Mutating a minibinder against an FAD/NAD(P)-binding domain-containing protein

The target, an FAD/NAD(P)-binding domain-containing protein from the Terrabacteria group, or possibly one domain of it: MKQTKVDVLIIGAGPAGLAAAIELKKQGINTVRVVERENVAGGVPRHSFHPGYGVRDLKRFISGPKYANTYIKKALSAGVEINTNTTATNWISDYTLQLTSPAGLEAVSAKSIILATGARERSRSNRVVAGKRPAGIYTTGALQQATYLENLSIGSKAVVVGTEHVSFSAIITLAHAGVKCVAVITDKRKHETVPVLPRLLQLWYRFRLIKSAQIIEVLGDKTVTGIRIEIAGRQSVINCDTIVFTGDWIPDHELARKAGFEMDKKYKSPITNSDGQLAKPMIYAVGNLVLPIKAADKCAKDARKIAKVIAKKLK

The starting binder, 69 residues long: STEELIRKLYNAGNDVILVFYDLMMSIHEGGDDGDNYEERRIIYRFLARRMLRFIRLMRRLRRQLRRQQ

This is the structural model for those sequences.
């Protein structure tokens, strides 16, 4: 097994991981290595083709792919080593991780380790929704990949489940794909930040907002034909050929759990102090792993702050 | 062309809604604490610029449609 030492090892090449790496190099840290299990760095923004990225950190209003590419280019220019197709699988010791890649196994020891593994949307199967397994069921990310990267036909009538920030991305993606969003469903009662916002979205996109609804089952055999919901004990059916399950994030916390770090009750994210440090010195968690709902540009900005603290401690 | 203006206007509207949504979420997440104040100022500036672009495209489309009558 190959053995390597670096000053800082970062797990995850999303915006937070890359922003931390860039800042560490800026602060003079000699060897900074970022590993990414996917074949391309950049994280979720890579397939979110609408603008809205980079406001808080770059003071720009750009598409997700352009945002991701900006961070990748900055990291490479700073001398950050980025290893794609590389998965951190186990802890060999407190500061040594086992990596698996096409080149084989590697043990990497670091003075500091940053977990930036992100979060994922809760899939249909993770939500334990009753019914058969017809075609036409997506998460927002899967929908974006199918629409923008694979140029696949999606359907004609969709229901979106969830009212989170990412749910809005799903609605825009459906519109781009020529799919009518007929309804947006949430199990929550009305409690909105701004009263006018739900009406603005409904007027512009022409969908029904259905609140306090519990999903009973997905209808259809080979393909989706509808969704059965329940409101106050009364069931009804919304006809559609596409269902997009959005948000309801699950942090990718496996490495933190394997190390025995404590998870919070709300998001099941690793618990950190105010500097992003986990229960062991010089091991940190950043980004959507810690705050699954937070926007990419905010995560990148916060990760830079944490990287400055790390660099100071290493000097 | 009219079709091109309609598409540009639709995209401009999506941008306004995206920035407005981001502003509302910033207010909701920040509550009463003031550490997000500079963040909201940045988002508000983008909102204003996108609103102006939307209004300008609306005026262009209205002029185009009147010429076709």

The site includes a hydrophobic stretch formed by target F168, I172, V194, V196, L197, L200, W204 and Y205, which the binder's first helix lies against. The second helix meets a target loop carrying V55, R56, K59, R60 and F61, and also reaches target K298. All structures and outcomes here are predictions from a model, with no experiment behind them.

Every mutation is in the binder. Each mutant is made from, and compared with, the best design so far, called the reference, which at first is the starting binder.

What follows from H to Y at position 28 together with E to S at position 39? The mutant ranks about the same. In the first helix, the ring at 28 moves from target T193 to V194. In the second, serine still touches target R56 but gives up glutamate's salt bridges to R56 and K298. Those bridges seem dispensable here, unless the tyrosine makes up for them. Neither mutation is kept.

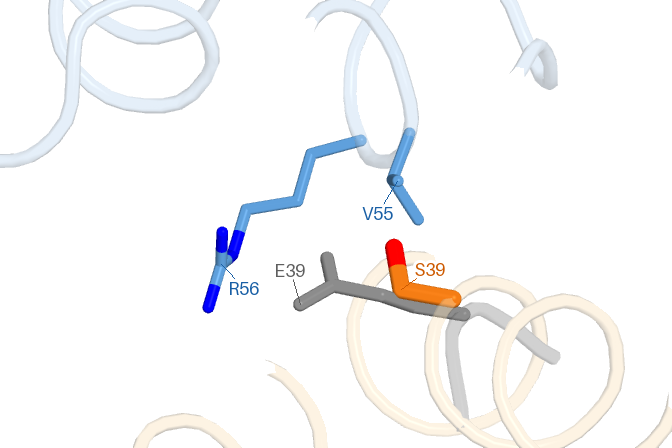
E to S at position 39, with the old binder laid onto the new pose, the old side chain in gray, the new in orange, and target V55 and R56 in blue. The close-ups each come from a single predicted structure, whose polar contacts are dashed; the text counts only contacts that most of the models share.

How does the binder fare with N to D at position 14, M to F at position 24, and F to Y at positions 46 and 54? It ranks worse, so the reference stands. Aspartate keeps the hydrogen bonds to target W204 and Y205 and adds one to H176, but no longer packs against Y205. Binder F24 leaves target V194 for V196, L197 and L200, while binder F20 loses L197, which suggests that the rings compete for space. Binder Y46 loses target V55 and K59, and binder Y54 only grazes target W204. Any of these could contribute.

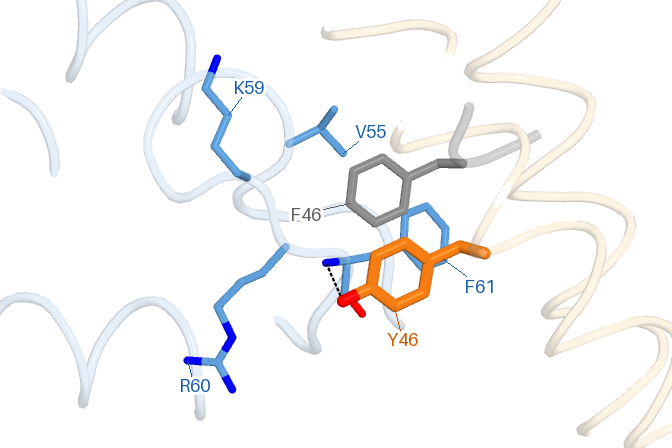
F to Y at position 46, with target V55, K59, R60 and F61.

What about Y to L at position 10 with F to W at position 46? The prediction hardly moves, and the pair is set aside. Leucine rests against target W204 as tyrosine does. Tryptophan holds target R60 and F61 but loses V55 and K59, just like the previous mutant's tyrosine, so that loss alone probably does not explain the earlier decline.

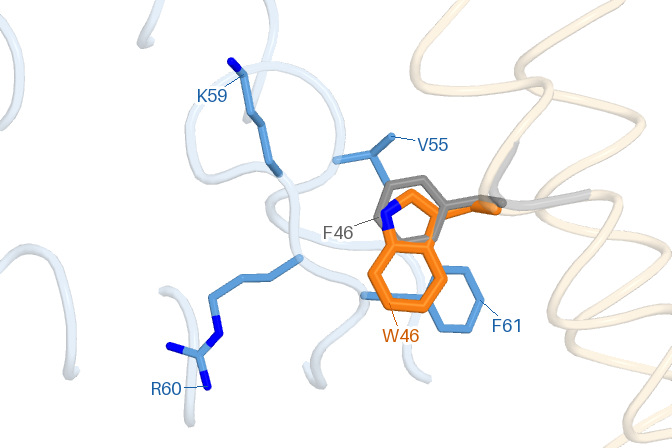
F to W at position 46, beside target V55, K59, R60 and F61.

Where does a mutant land with N to W at position 14, L to G at position 18, F to I at position 46 and F to Q at position 54? It comes out far behind in the prediction and is dropped. Its placement on the target is too uncertain to read new contacts. In the reference, binder L18 sits against target H50, F168 and I172; glycine removes that side chain and tends to destabilize helices. The aromatic rings facing target F61 and W204 also disappear, and a small hydrogen-bonding residue becomes bulky. These effects cannot be separated.

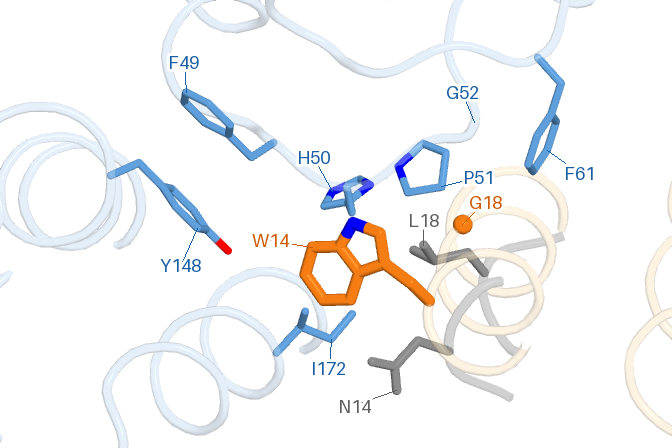
N to W at position 14 and L to G at position 18, with target residues including H50, F61 and I172.

What does M to Y at position 25 do alone? It leaves the ranking essentially unchanged. This first-helix methionine has no stable partner on the target, whereas tyrosine forms a hydrogen bond to the backbone of target I293. An added hydrogen bond need not pay, perhaps because its partners must give up bonds to water. The reference stays.

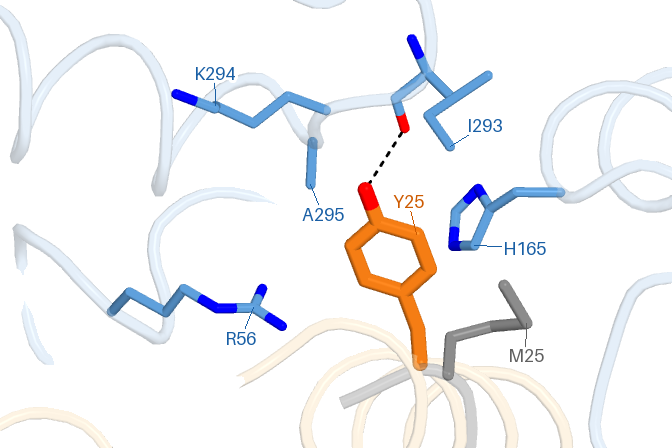
M to Y at position 25, with target R56, H165, I293, K294 and A295.

And I to R at position 6? The mutant comes out level and is not adopted. Neither residue makes a lasting target contact. Elsewhere, binder D22 approaches the similarly charged target D297 and binder F20 loses target L197, with no evident net cost.

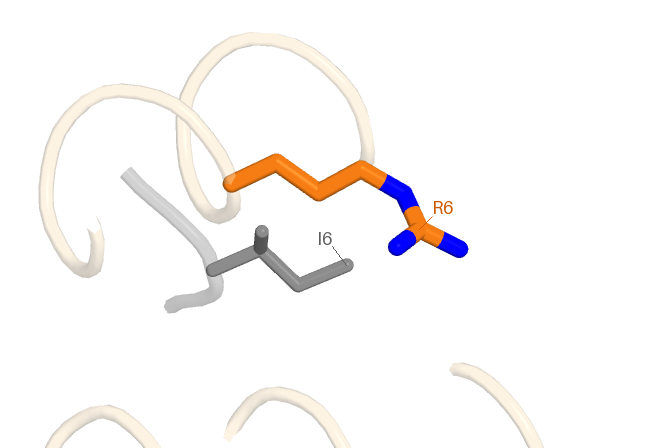
I to R at position 6, with no target residue near enough to draw.

What is the effect of Y to M at position 10, L to I at position 18, Y to K at position 21 and H to L at position 28? The modelled interaction is about as strong as before, and the reference is unchanged. Methionine keeps target W204. Isoleucine retains target H50 and I172, exchanging F168 for P51 and F61. Lysine loses tyrosine's hydrogen bond to the backbone of target H165 but lies along H165, F168 and L197, its long carbon chain plausibly standing in for the ring. Binder L28 meets target V194 instead of T193.

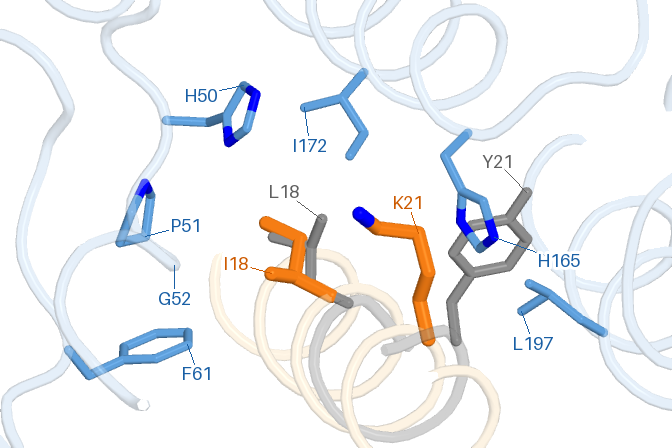
L to I at position 18 and Y to K at position 21, with target residues including H50, F61, H165, I172 and L197.

How do L to F at position 9 and Y to H at position 21 compare with the reference? They roughly tie with it and are left out. Phenylalanine settles against target W204, which leucine only brushes. Histidine hydrogen-bonds to target H165 and contacts F168, though it loses L197. Position 21 appears to accept several side chains that can lie against target H165.

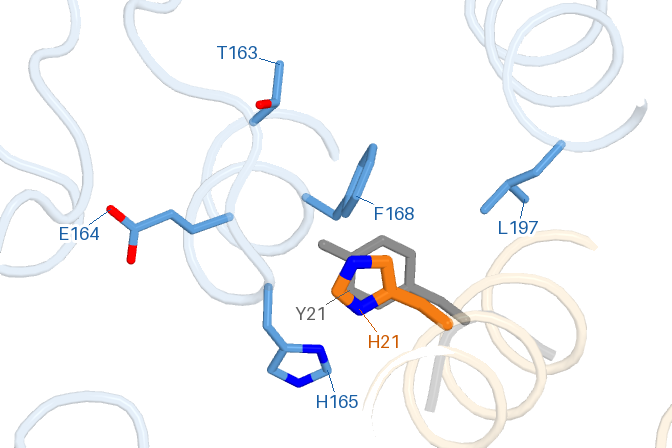
Y to H at position 21, with target T163, E164, H165, F168 and L197.

What happens with N to I at position 14 and M to I at position 24? The modelled interaction gets weaker, and both are discarded. Binder I14 touches target I172 and Y205, but its side chain cannot make asparagine's hydrogen bonds to W204 and Y205. Binder I24 loses target V194 and L197 and scarcely reaches V196. Binder F20 also loses target L197, and binder Y21 its hydrogen bond to target H165. Lost polar pairing and looser packing are both plausible causes.

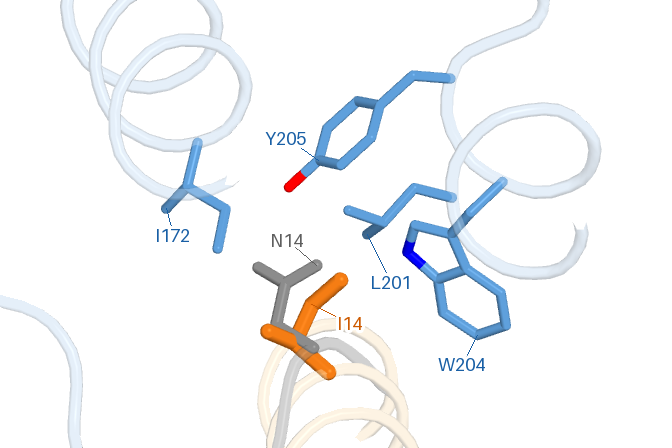
N to I at position 14, with target I172, L201, W204 and Y205.

How does a mutant rank with N to Y at position 14, Y to G at position 21, D to Y at position 22 and I to Q at position 43? It ranks far worse, leaving the reference in place. No reliable arrangement of the complex emerges, so only the old contacts offer clues. Binder D22 and I43 touch the target lightly, around R56, whereas binder N14 and Y21 both hydrogen-bond and pack. Losing the latter pair may matter most, but nothing isolates it.

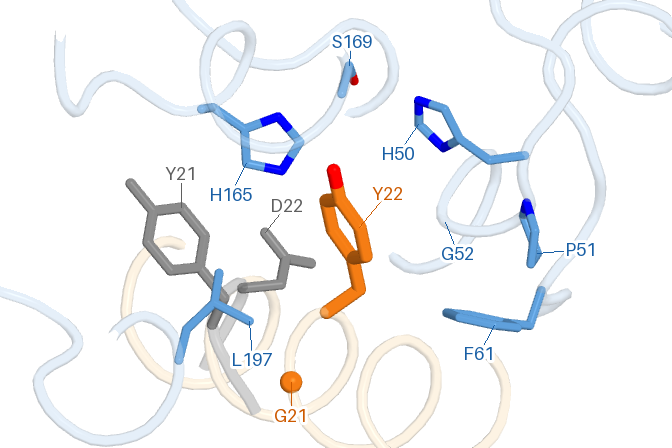
D to Y at position 22 and Y to G at position 21, with target residues including H50, F61, H165 and L197.

What comes of L to I at position 18 with V to L at position 19? This mutant ranks better and becomes the reference. Isoleucine keeps target F168 and I172 and trades H50 for F61. Leucine, like the smaller valine, lies against target F61. Together these first-helix neighbors may fit that aromatic ring more snugly, although neither is tested alone.

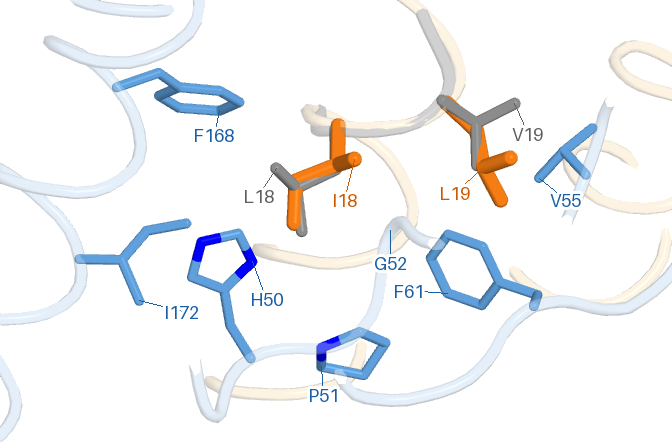
L to I at position 18 and V to L at position 19, with target residues including H50, F61, F168 and I172.

From this reference, what do M to L at position 24 and F to Q at position 46 do? They put the design behind in the prediction and are not kept. Leucine only skims target V194 and V196, where methionine packs against V194. Glutamine retains target F61 but loses V55, K59 and R60, and binder I17 loses target Y205. A polar amide is probably a poor substitute for a ring lying across valine and the carbon chains of basic residues, though position 24 may share the blame.

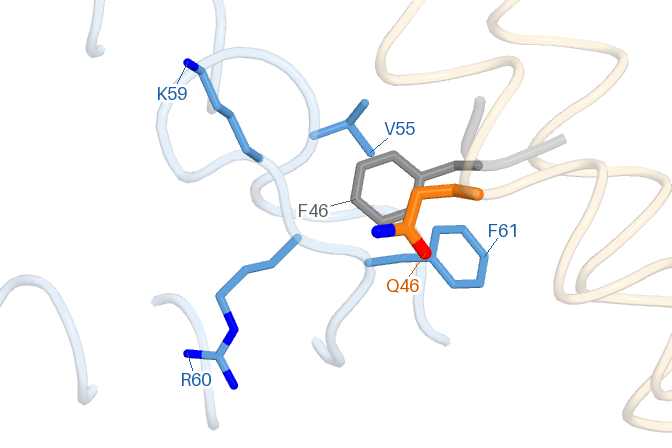
F to Q at position 46, with target V55, K59, R60 and F61.

What is the result of D to N at position 15 and Y to P at position 21? The mutant ranks worse, and the reference holds. Asparagine preserves the contact with target F61. Proline touches target H165, F168 and L197 but lacks tyrosine's hydrogen bond. Binder I17 and I18 both lose target F168, while binder I18, D22 and M25 gain target H50, R56 and H165, respectively. Since the lysine mutant tolerates losing the same hydrogen bond, distortion of the helix by proline is a likelier explanation.

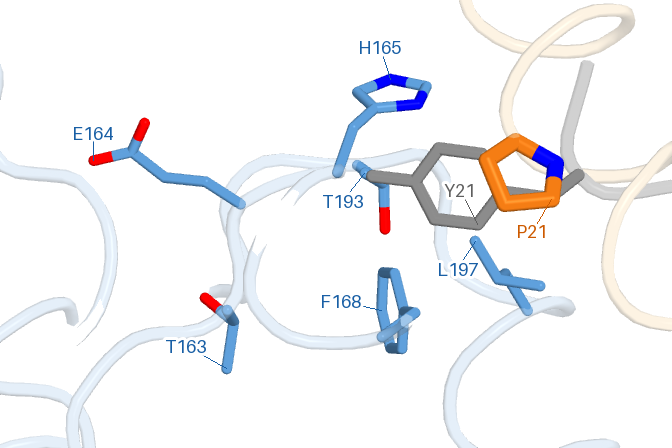
Y to P at position 21, with target residues including H165, F168, T193 and L197.

How does the design respond to G to E at position 13 and R to H at position 50? Its modelled interaction gets weaker, so neither is carried forward. Glycine's faint contact with target W204 vanishes with glutamate, while histidine, like arginine, meets target F61. Binder Y10 loses its packing and N14 its hydrogen bond with target W204, and binder I17 loses target L200, although binder M24 and M25 gain target L197. A larger, charged residue at 13 may unsettle the fit around target W204.

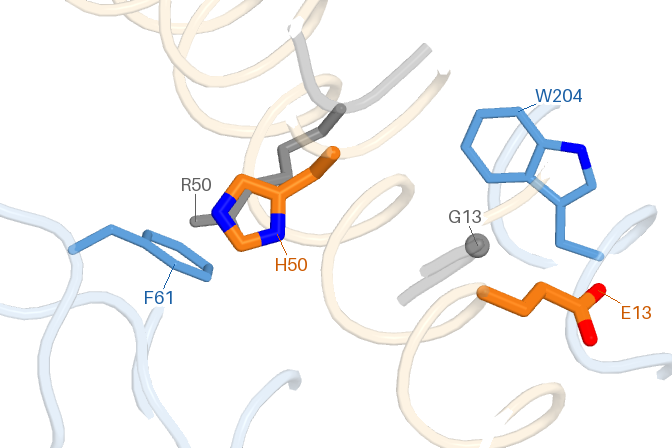
R to H at position 50 and G to E at position 13, with target F61 and W204.

What does E to D at position 39 do alone? It comes out ahead in the prediction and joins I18 and L19 in the reference. The shorter acid keeps its packing and salt bridge with target R56 and pairs with K301 in place of K298. Charge is unchanged, so the gain probably comes from how the carboxylate sits among these basic residues. The earlier tie with serine fits the idea that glutamate gains little from this spot.

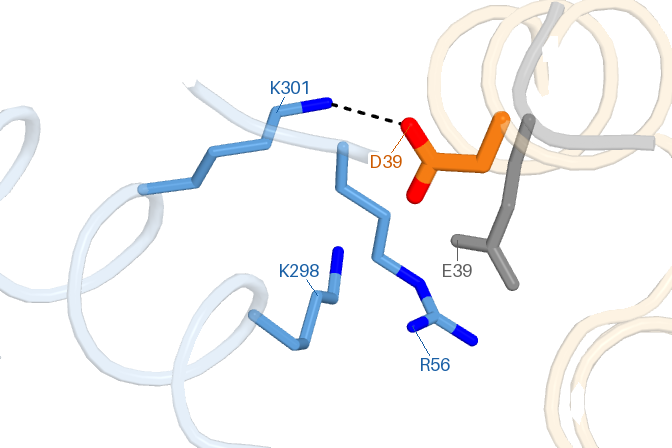
E to D at position 39, with target R56, K298 and K301.

What about N to D at position 11? The ranking stays about where it is, as does the reference. Neither side chain engages the target consistently from this first-helix position, so the added charge has no apparent partner.

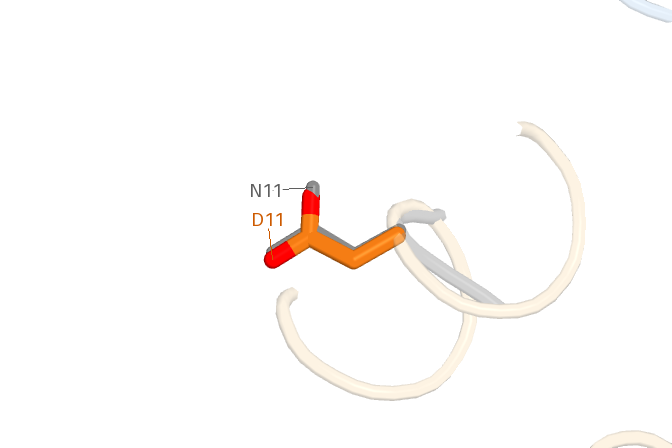
N to D at position 11, with no target residue close enough to show.

How does the binder fare with I to R at position 6, I to L at position 17, M to Y at position 25 and E to Y at position 29? The modelled interaction gets stronger, and this mutant becomes the reference. Position 6 still lacks a stable contact. Binder L17 keeps target L201 and W204, exchanging L200 and Y205 for F168. From previously unengaged positions, binder Y25 hydrogen-bonds to the backbone of target I293, and binder Y29 grazes target E192 and T193. Binder N36 gains a hydrogen bond to target K298, while binder Y10 and N14 lose packing with target A175 and Y205, respectively. The mutations at 6 and 25 are each neutral in the starting binder, which hints at 17, 29 or a combined effect without settling the matter.

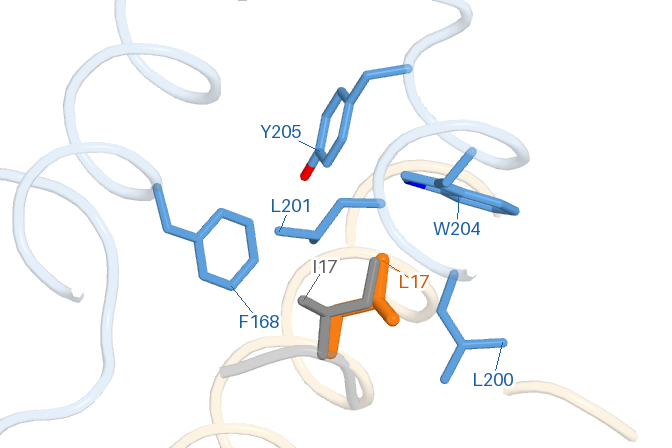
I to L at position 17, with target F168, L200, L201, W204 and Y205.

This last mutant is the best design overall. Carrying R6, L17, I18, L19, Y25, Y29 and D39, it ranks far better than the start, and its interface is predicted with confidence.

Its sequence: STEELRRKLYNAGNDVLILFYDLMYSIHYGGDDGDNYEDRRIIYRFLARRMLRFIRLMRRLRRQLRRQQ

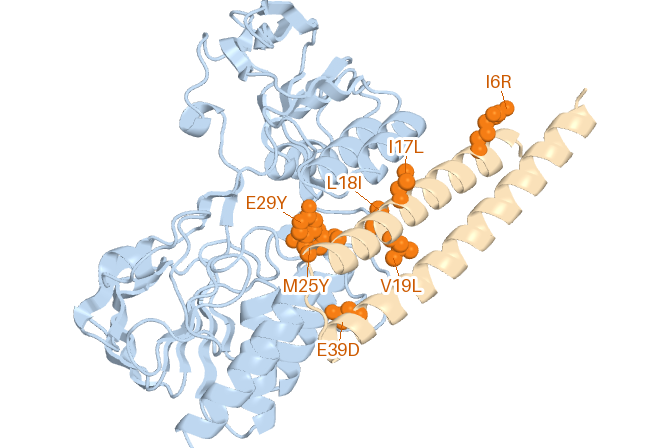
The final complex, with the target in pale blue, the binder in pale orange and the side chains that differ from the start as orange spheres.

The predictions favor a hydrophobic first-helix face, with binder L17 and I18 against target F168 and its surroundings, I18 and L19 against target F61, and F20 across target V196, L197 and L200. Binder N14 supplies hydrogen bonds to target W204 and Y205, and the flexible binder M24 reaches target V194. Every mutant replacing either falls behind, though always with other mutations present. Position 21 suits a sizeable side chain against target H165, with lysine and histidine tolerated in place of tyrosine, and position 10 accepts tyrosine, leucine or methionine against target W204.

On the second helix, the predictions favor phenylalanine or tryptophan at 46 against the target loop around F61, and aspartate at 39 among target R56, K298 and K301, with binder D35 pairing with lysines in the same patch. The changes to avoid, judging only from combined mutations, are glycine at 18 or 21, proline at 21, glutamate at 13, and more polar replacements for the phenylalanines at 46 and 54.